Substitutions in a minibinder against an ankyrin repeat protein

The target is an ankyrin repeat domain-containing protein from Actinomycetes, possibly a single domain of it. Its sequence is: MQTPDRELEALRQRAAAGDPDAVDELVEHAAERGDLDELRRLSDAGSRDALDQLVETAGEQGDLAELRRLAASGNQDAADVLAELEEESGS

The site is a mostly helical surface rich in glutamate and aspartate. A 63-residue minibinder faces it with its second and third helices, and starts as: QSELERLERRVERRLRALRTEEEYEEFRRYIRVLFRQYKGNPEARKFLRKASREAYAMRDRLR

Predicted structure:
Amino acid sequence: MQTPDRELEALRQRAAAGDPDAVDELVEHAAERGDLDELRRLSDAGSRDALDQLVETAGEQGDLAELRRLAASGNQDAADVLAELEEESGS
Amino acid sequence: QSELERLERRVERRLRALRTEEEYEEFRRYIRVLFRQYKGNPEARKFLRKASREAYAMRDRLR
Repeated sequence: MQTPDRELEALRQRAAAGDPDAVDELVEHAAERGDLDELRRLSDAGSRDALDQLVETAGEQGDLAELRRLAASGNQDAADVLAELEEESGS
Repeated sequence: QSELERLERRVERRLRALRTEEEYEEFRRYIRVLFRQYKGNPEARKFLRKASREAYAMRDRLR
């Protein structure tokens, strides 16, 4: 088995240099793992795909704090997901 | 049977069959494909989000 951490680091270096294919690969890898921290980092760096995946993943995990933060910053999808979770919880 | 009802039955059947962490990871990949497939269908996506949350809540019981 190859060393995945070195491959991830190489992707991160390419992404930092502005390679959009590397960014896409990082987003897919983070989304597959449900890694909110990495998705948030990629979203903060400007990836719209990472933002979409962050909302979906936060909804999956029931992370209300993340969803509230995103909704407060103007993300309508996050606001919709937040409303669904609050309705489902019945609180 | 409507297309939404058929989707719901397929997803619910697979969700009820989950027993292992590996099956959960496969289920997550399956749901992510369905999210893309049903991009223009708000009711299907709302159901998929609910199914995704239910599977995630079950993870502590899987192995």

None of these binders has been made or tested, so all structures and effects on binding are predictions. Each candidate carries one substitution in the current lead, the best binder so far.

What does R28->M do on helix 2, where the arginine hydrogen-bonds to the backbone of target A31 and E32 and lies against target E60 in a salt bridge? It is predicted to be very harmful, and no reliable binding arrangement emerges. Methionine is long, but probably cannot stand in for arginine's charge and hydrogen bonds.

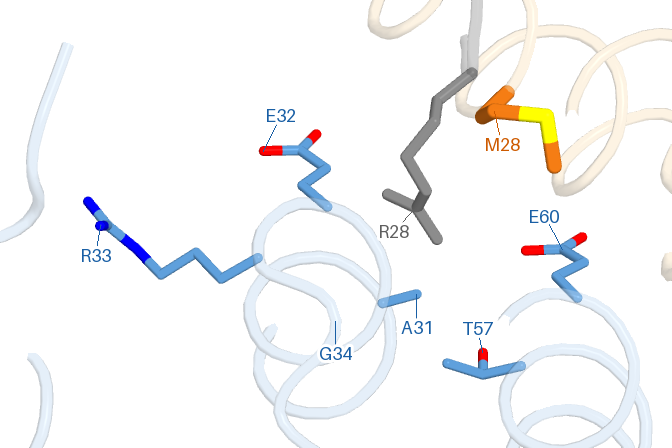
R28->M beside target A31, E32, R33, G34, T57 and E60, with the old side chain gray, the new one orange and target residues blue. In every panel, a dashed line is a polar contact in that particular model; the text follows the consensus of the predictions, so the two can differ.

How does S52->A fare, removing a helix 3 hydroxyl that hydrogen-bonds to target E60? By the model, this candidate is far less likely to bind. It cannot be placed on the target with confidence, which suggests that a small polar side chain matters here.

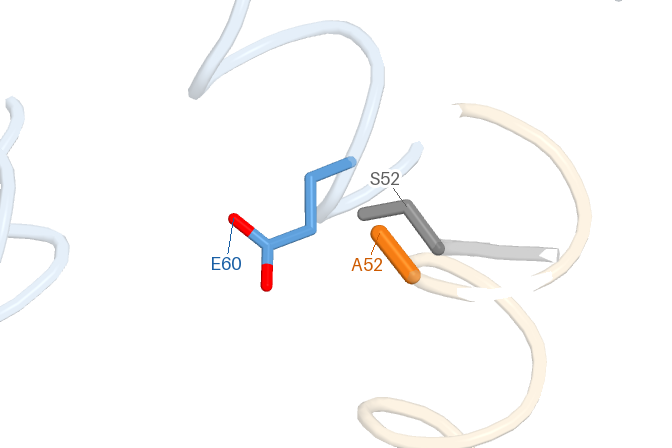
S52->A with target E60.

Binder Y24, on helix 2, also hydrogen-bonds to target E60, so what follows from Y24->K? The prediction is of great harm, with no dependable complex. Lysine could in principle pair with glutamate, so the ring's shape or packing may be what is missed.

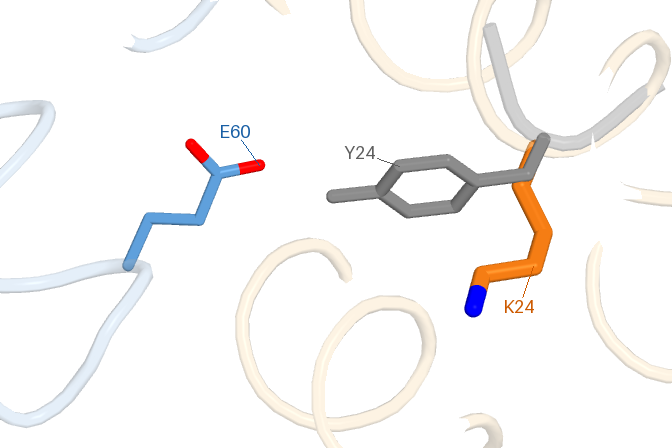
Y24->K with target E60, the variant laid onto the earlier design's pose.

What about F35->L, where the helix 2 phenylalanine rests against target E56? It is predicted to be very helpful and becomes the current lead. Leucine still touches target E56, which gains a salt bridge to binder R49. The smaller side chain may leave room for that pairing.

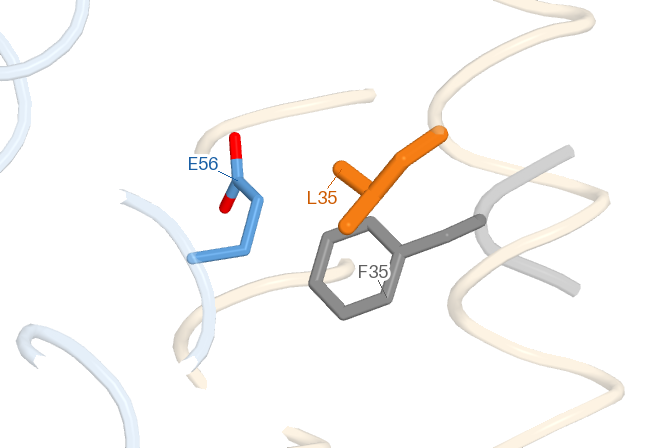
F35->L with target E56.

Does E25->Y matter, given that this helix 2 glutamate has no lasting contact with the target? The candidate is less likely to bind, by the model. The tyrosine meets target Q76, but with the binder docked differently, so the new contact may come at the expense of a better arrangement.

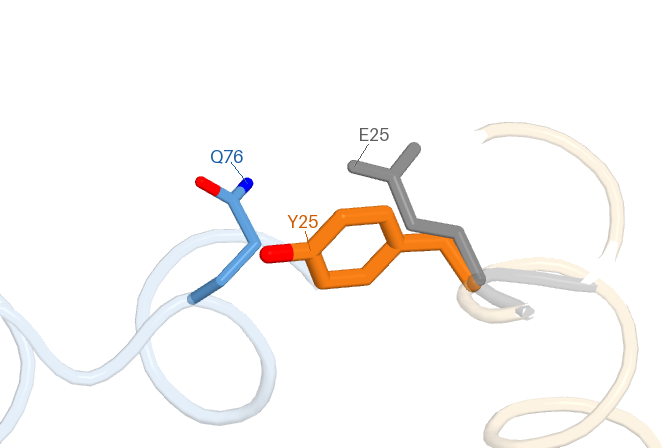
E25->Y with target Q76, the old binder laid onto the new pose.

What happens when S52->R puts a long, positive side chain in place of the serine bonded to target E60? The substitution is predicted to be very harmful. The binder sits differently, with the arginine lying against target D52 in a salt bridge. Arginine is probably too large for the serine's place, while alanine lacks its polarity.

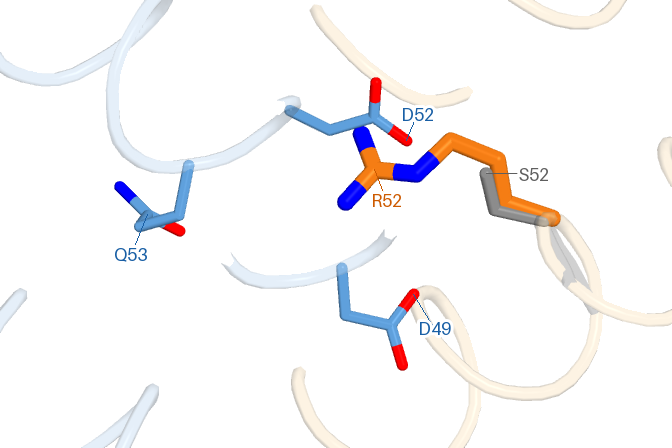
S52->R with target D49, D52 and Q53, the old binder laid onto the new pose.

Binder L35 leans on target E56, so how does L35->K compare? By the model, binding becomes less likely, although lysine keeps the contact and adds a salt bridge to that glutamate. An exposed ion pair may not repay the loss of leucine's compact, nonpolar packing.

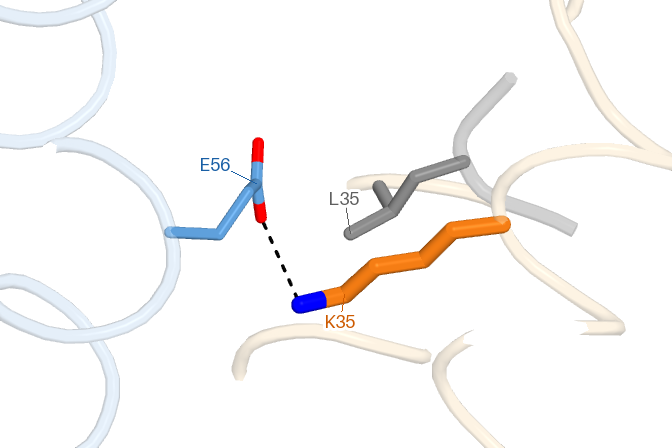
L35->K with target E56.

What comes of R28->V, at the arginine that holds target E60 and the backbone of target A31 and E32? Valine is predicted to be very harmful, leaving no trustworthy placement. Like methionine, it lacks the charged, hydrogen-bonding tip that seems to anchor helix 2.

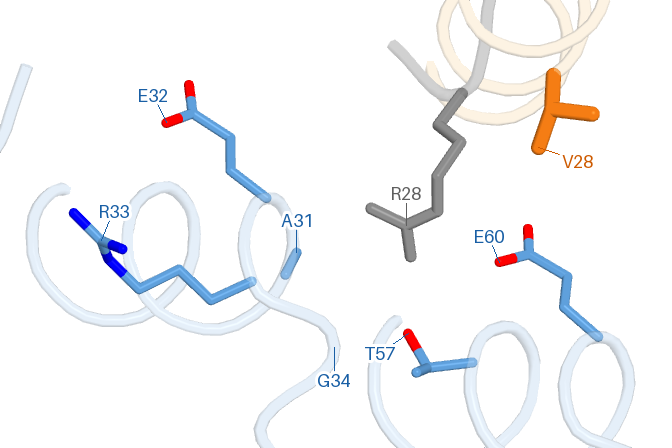
R28->V with target A31, E32, R33, G34, T57 and E60.

On helix 3, R53 lies across target G59, E60 and L85 and forms a salt bridge with target E88. What does R53->K do? The model makes this candidate far less likely to bind and finds no convincing complex. Since the charge is kept, arginine's reach and broad, flat end probably matter.

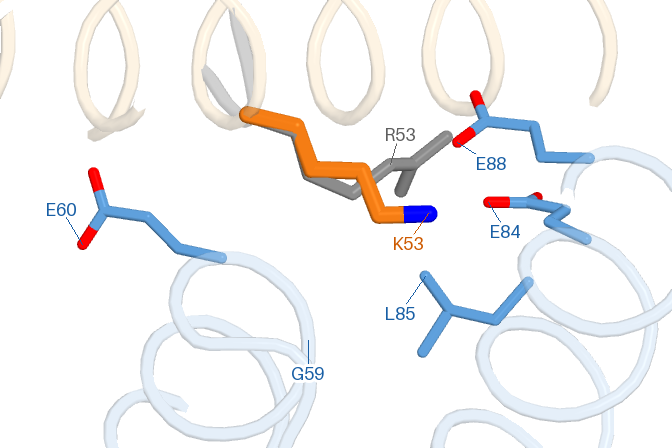
R53->K with target G59, E60, E84, L85 and E88, the variant laid onto the earlier design's pose.

How does R32->Q fare on helix 2, where the arginine pairs with target E28 and touches target A31? It is predicted to be very harmful. Glutamine hydrogen-bonds to target Q53 instead, and binder R28 gains a bond to target T57. Target E32 loses its links to binder R28 and R29 and ends up near the like-charged binder E25, suggesting that the arginine keeps its neighbors aligned.

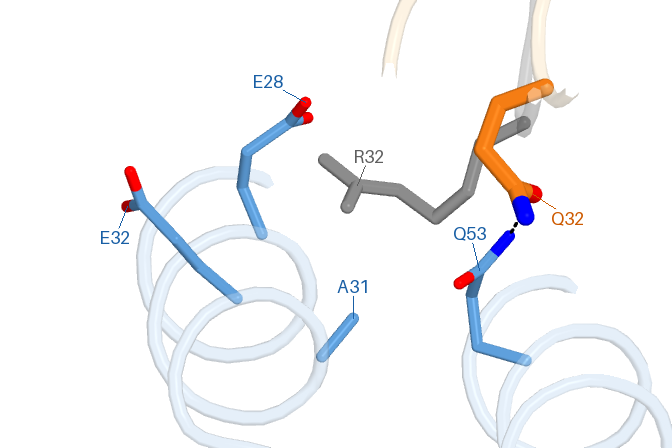
R32->Q with target E28, A31, E32 and Q53.

And R32->E, which reverses the charge facing target E28 and A31? Binding is far less likely, by the model. The glutamate bonds to target Q53 but sits near target E56, which probably repels it. Binder R28 and R49 gain contacts, yet the same links to target E32 disappear, as does a salt bridge from binder R45 to target E56.

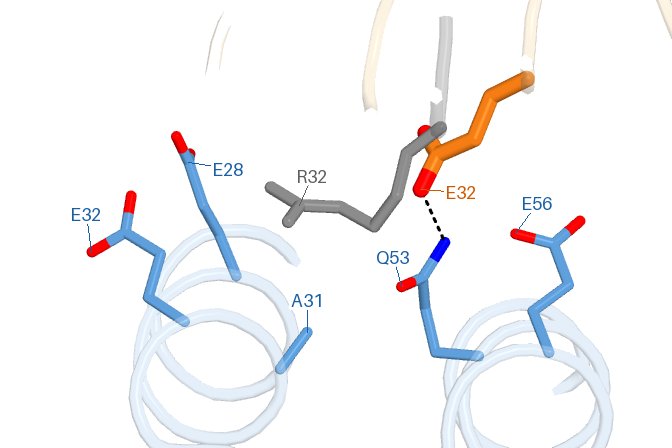
R32->E with target E28, A31, E32, Q53 and E56.

What is the effect of R45->P, at the helix 3 arginine that pairs with target E56 in the current lead? Proline is predicted to be very harmful. It makes no stable contact with the target and may also distort the helix, two effects this candidate cannot separate.

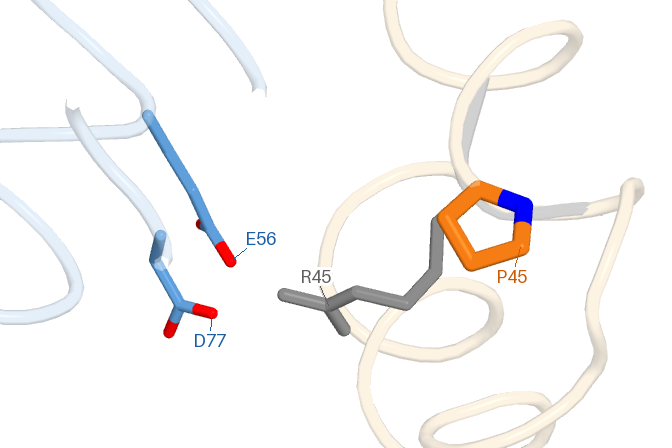
R45->P with target E56 and D77.

What if R32->L replaces the arginine at target E28 and A31 with a nonpolar side chain? The model rates the candidate far less likely to bind. Leucine settles against target E56, while binder R28 trades its backbone bonds for bonds to target Q53 and T57. Target E32 loses its salt bridge to binder R29 and nears binder E25. All three replacements lose the pairing with target E28, a plausible common cause.

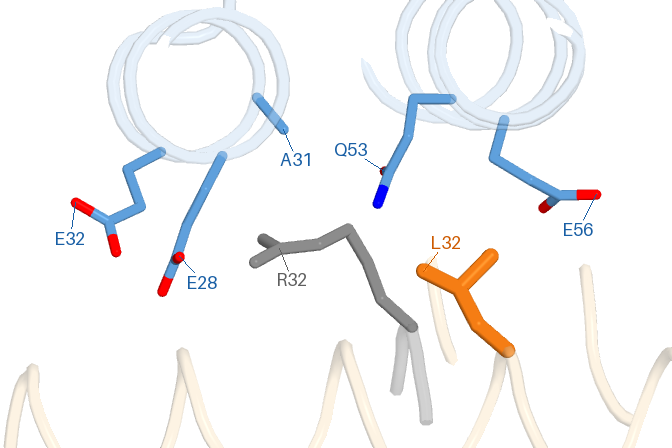
R32->L with target E28, A31, E32, Q53 and E56.

Binder R36, on helix 2, only grazes target Q53, so what does R36->K change? It is predicted to be helpful, and joins L35 in the current lead. The lysine has no persistent target contact, while binder R29 now nestles against target E32. The benefit may be indirect, as the contacts do not clearly explain it.

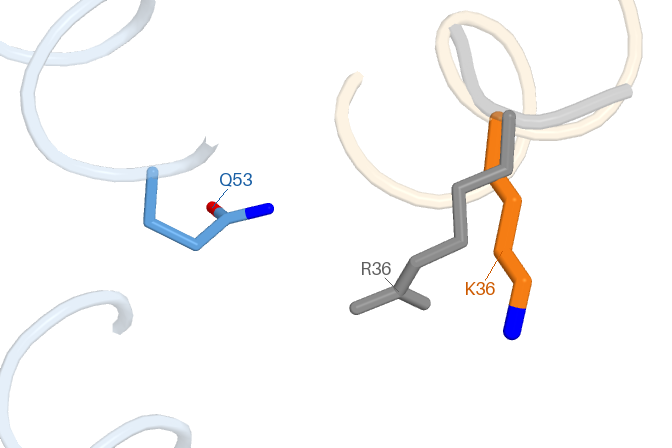
R36->K with target Q53.

How does N41->S play out, at a loop residue with no regular partner on the target? It is predicted to be harmless, with no real gain, and is not kept. Serine likewise stays clear of the target, and a new salt bridge from binder K39 to target D52 apparently adds little.

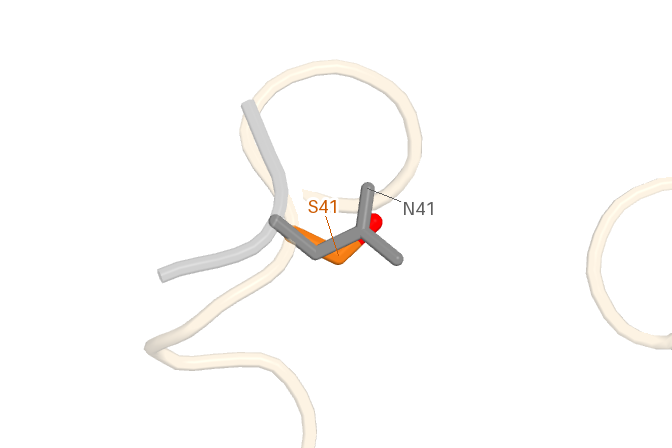
N41->S, with no target residue close enough to draw.

What about I31->M, on helix 2 but without a steady hold on the target? By the model, binding is about as likely as before, so the current lead stands. Methionine makes no lasting contact either. Binder R29 no longer presses against target E32, and binder S52 loses its bond to target E60, so that bond alone may not explain the preference for serine.

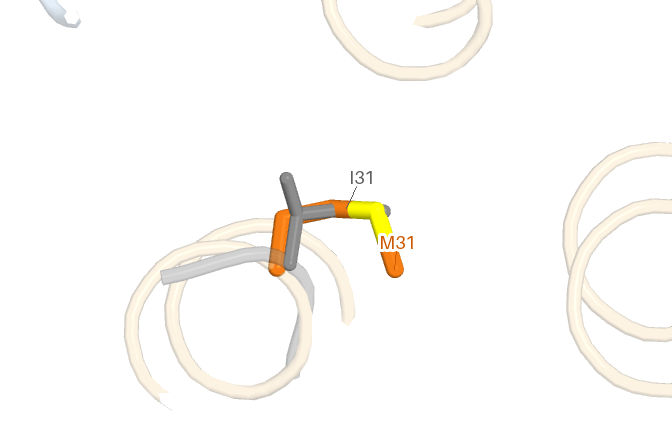
I31->M, with no target residue close enough to draw.

What does E25->R do, reversing the charge of a helix 2 residue with no settled partner on this acidic target? It is predicted to be very harmful. Arginine finds no partner either, the binder shifts, and binder R28 loses its backbone bonds to target A31 and E32 and its packing against target E60. Since tyrosine also moves the binder, the glutamate may help set its position indirectly.

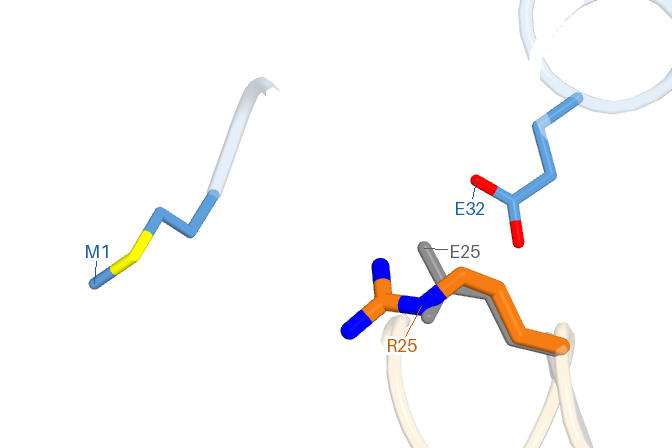
E25->R with target M1 and E32, the old binder laid onto the new pose.

The best design carries F35->L and R36->K. By the model, it is far more likely to bind than the starting design, and its interface is predicted with confidence. Its sequence is: QSELERLERRVERRLRALRTEEEYEEFRRYIRVLLKQYKGNPEARKFLRKASREAYAMRDRLR

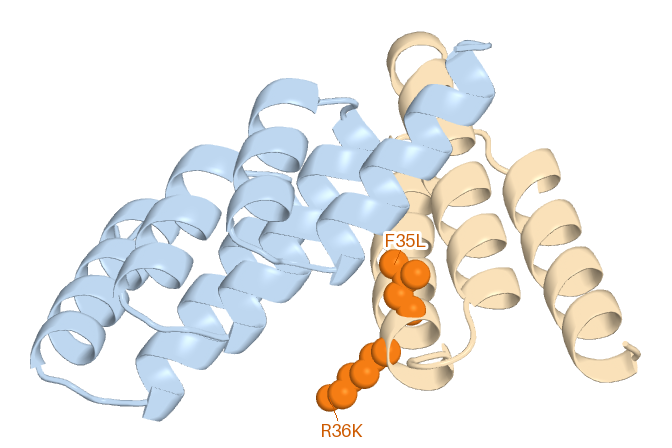
The final complex, with the target pale blue, the binder pale orange and the side chains that differ from the start as orange spheres.

For this target, the predictions favor precisely placed arginines. On helix 2, binder R28 holds target E60 and the backbone of target A31 and E32, while binder R32 pairs with target E28. On helix 3, binder R45 pairs with target E56 and binder R53 with target E88, where even lysine falls well short. Binder R29, K46 and R49 add salt bridges and binder Y56 covers target E60 and Q61, though no candidate varies these positions.

Elsewhere on the binder, the predictions favor a compact, nonpolar leucine at 35, a small, polar serine at 52, lysine over arginine at 36, and keeping Y24 and E25, although neither has a steady contact in the final complex. They argue against removing the anchoring arginines, putting proline at 45, or adding positive charge simply because the target is acidic, which is predicted to be harmful at binder positions 24, 25, 35 and 52.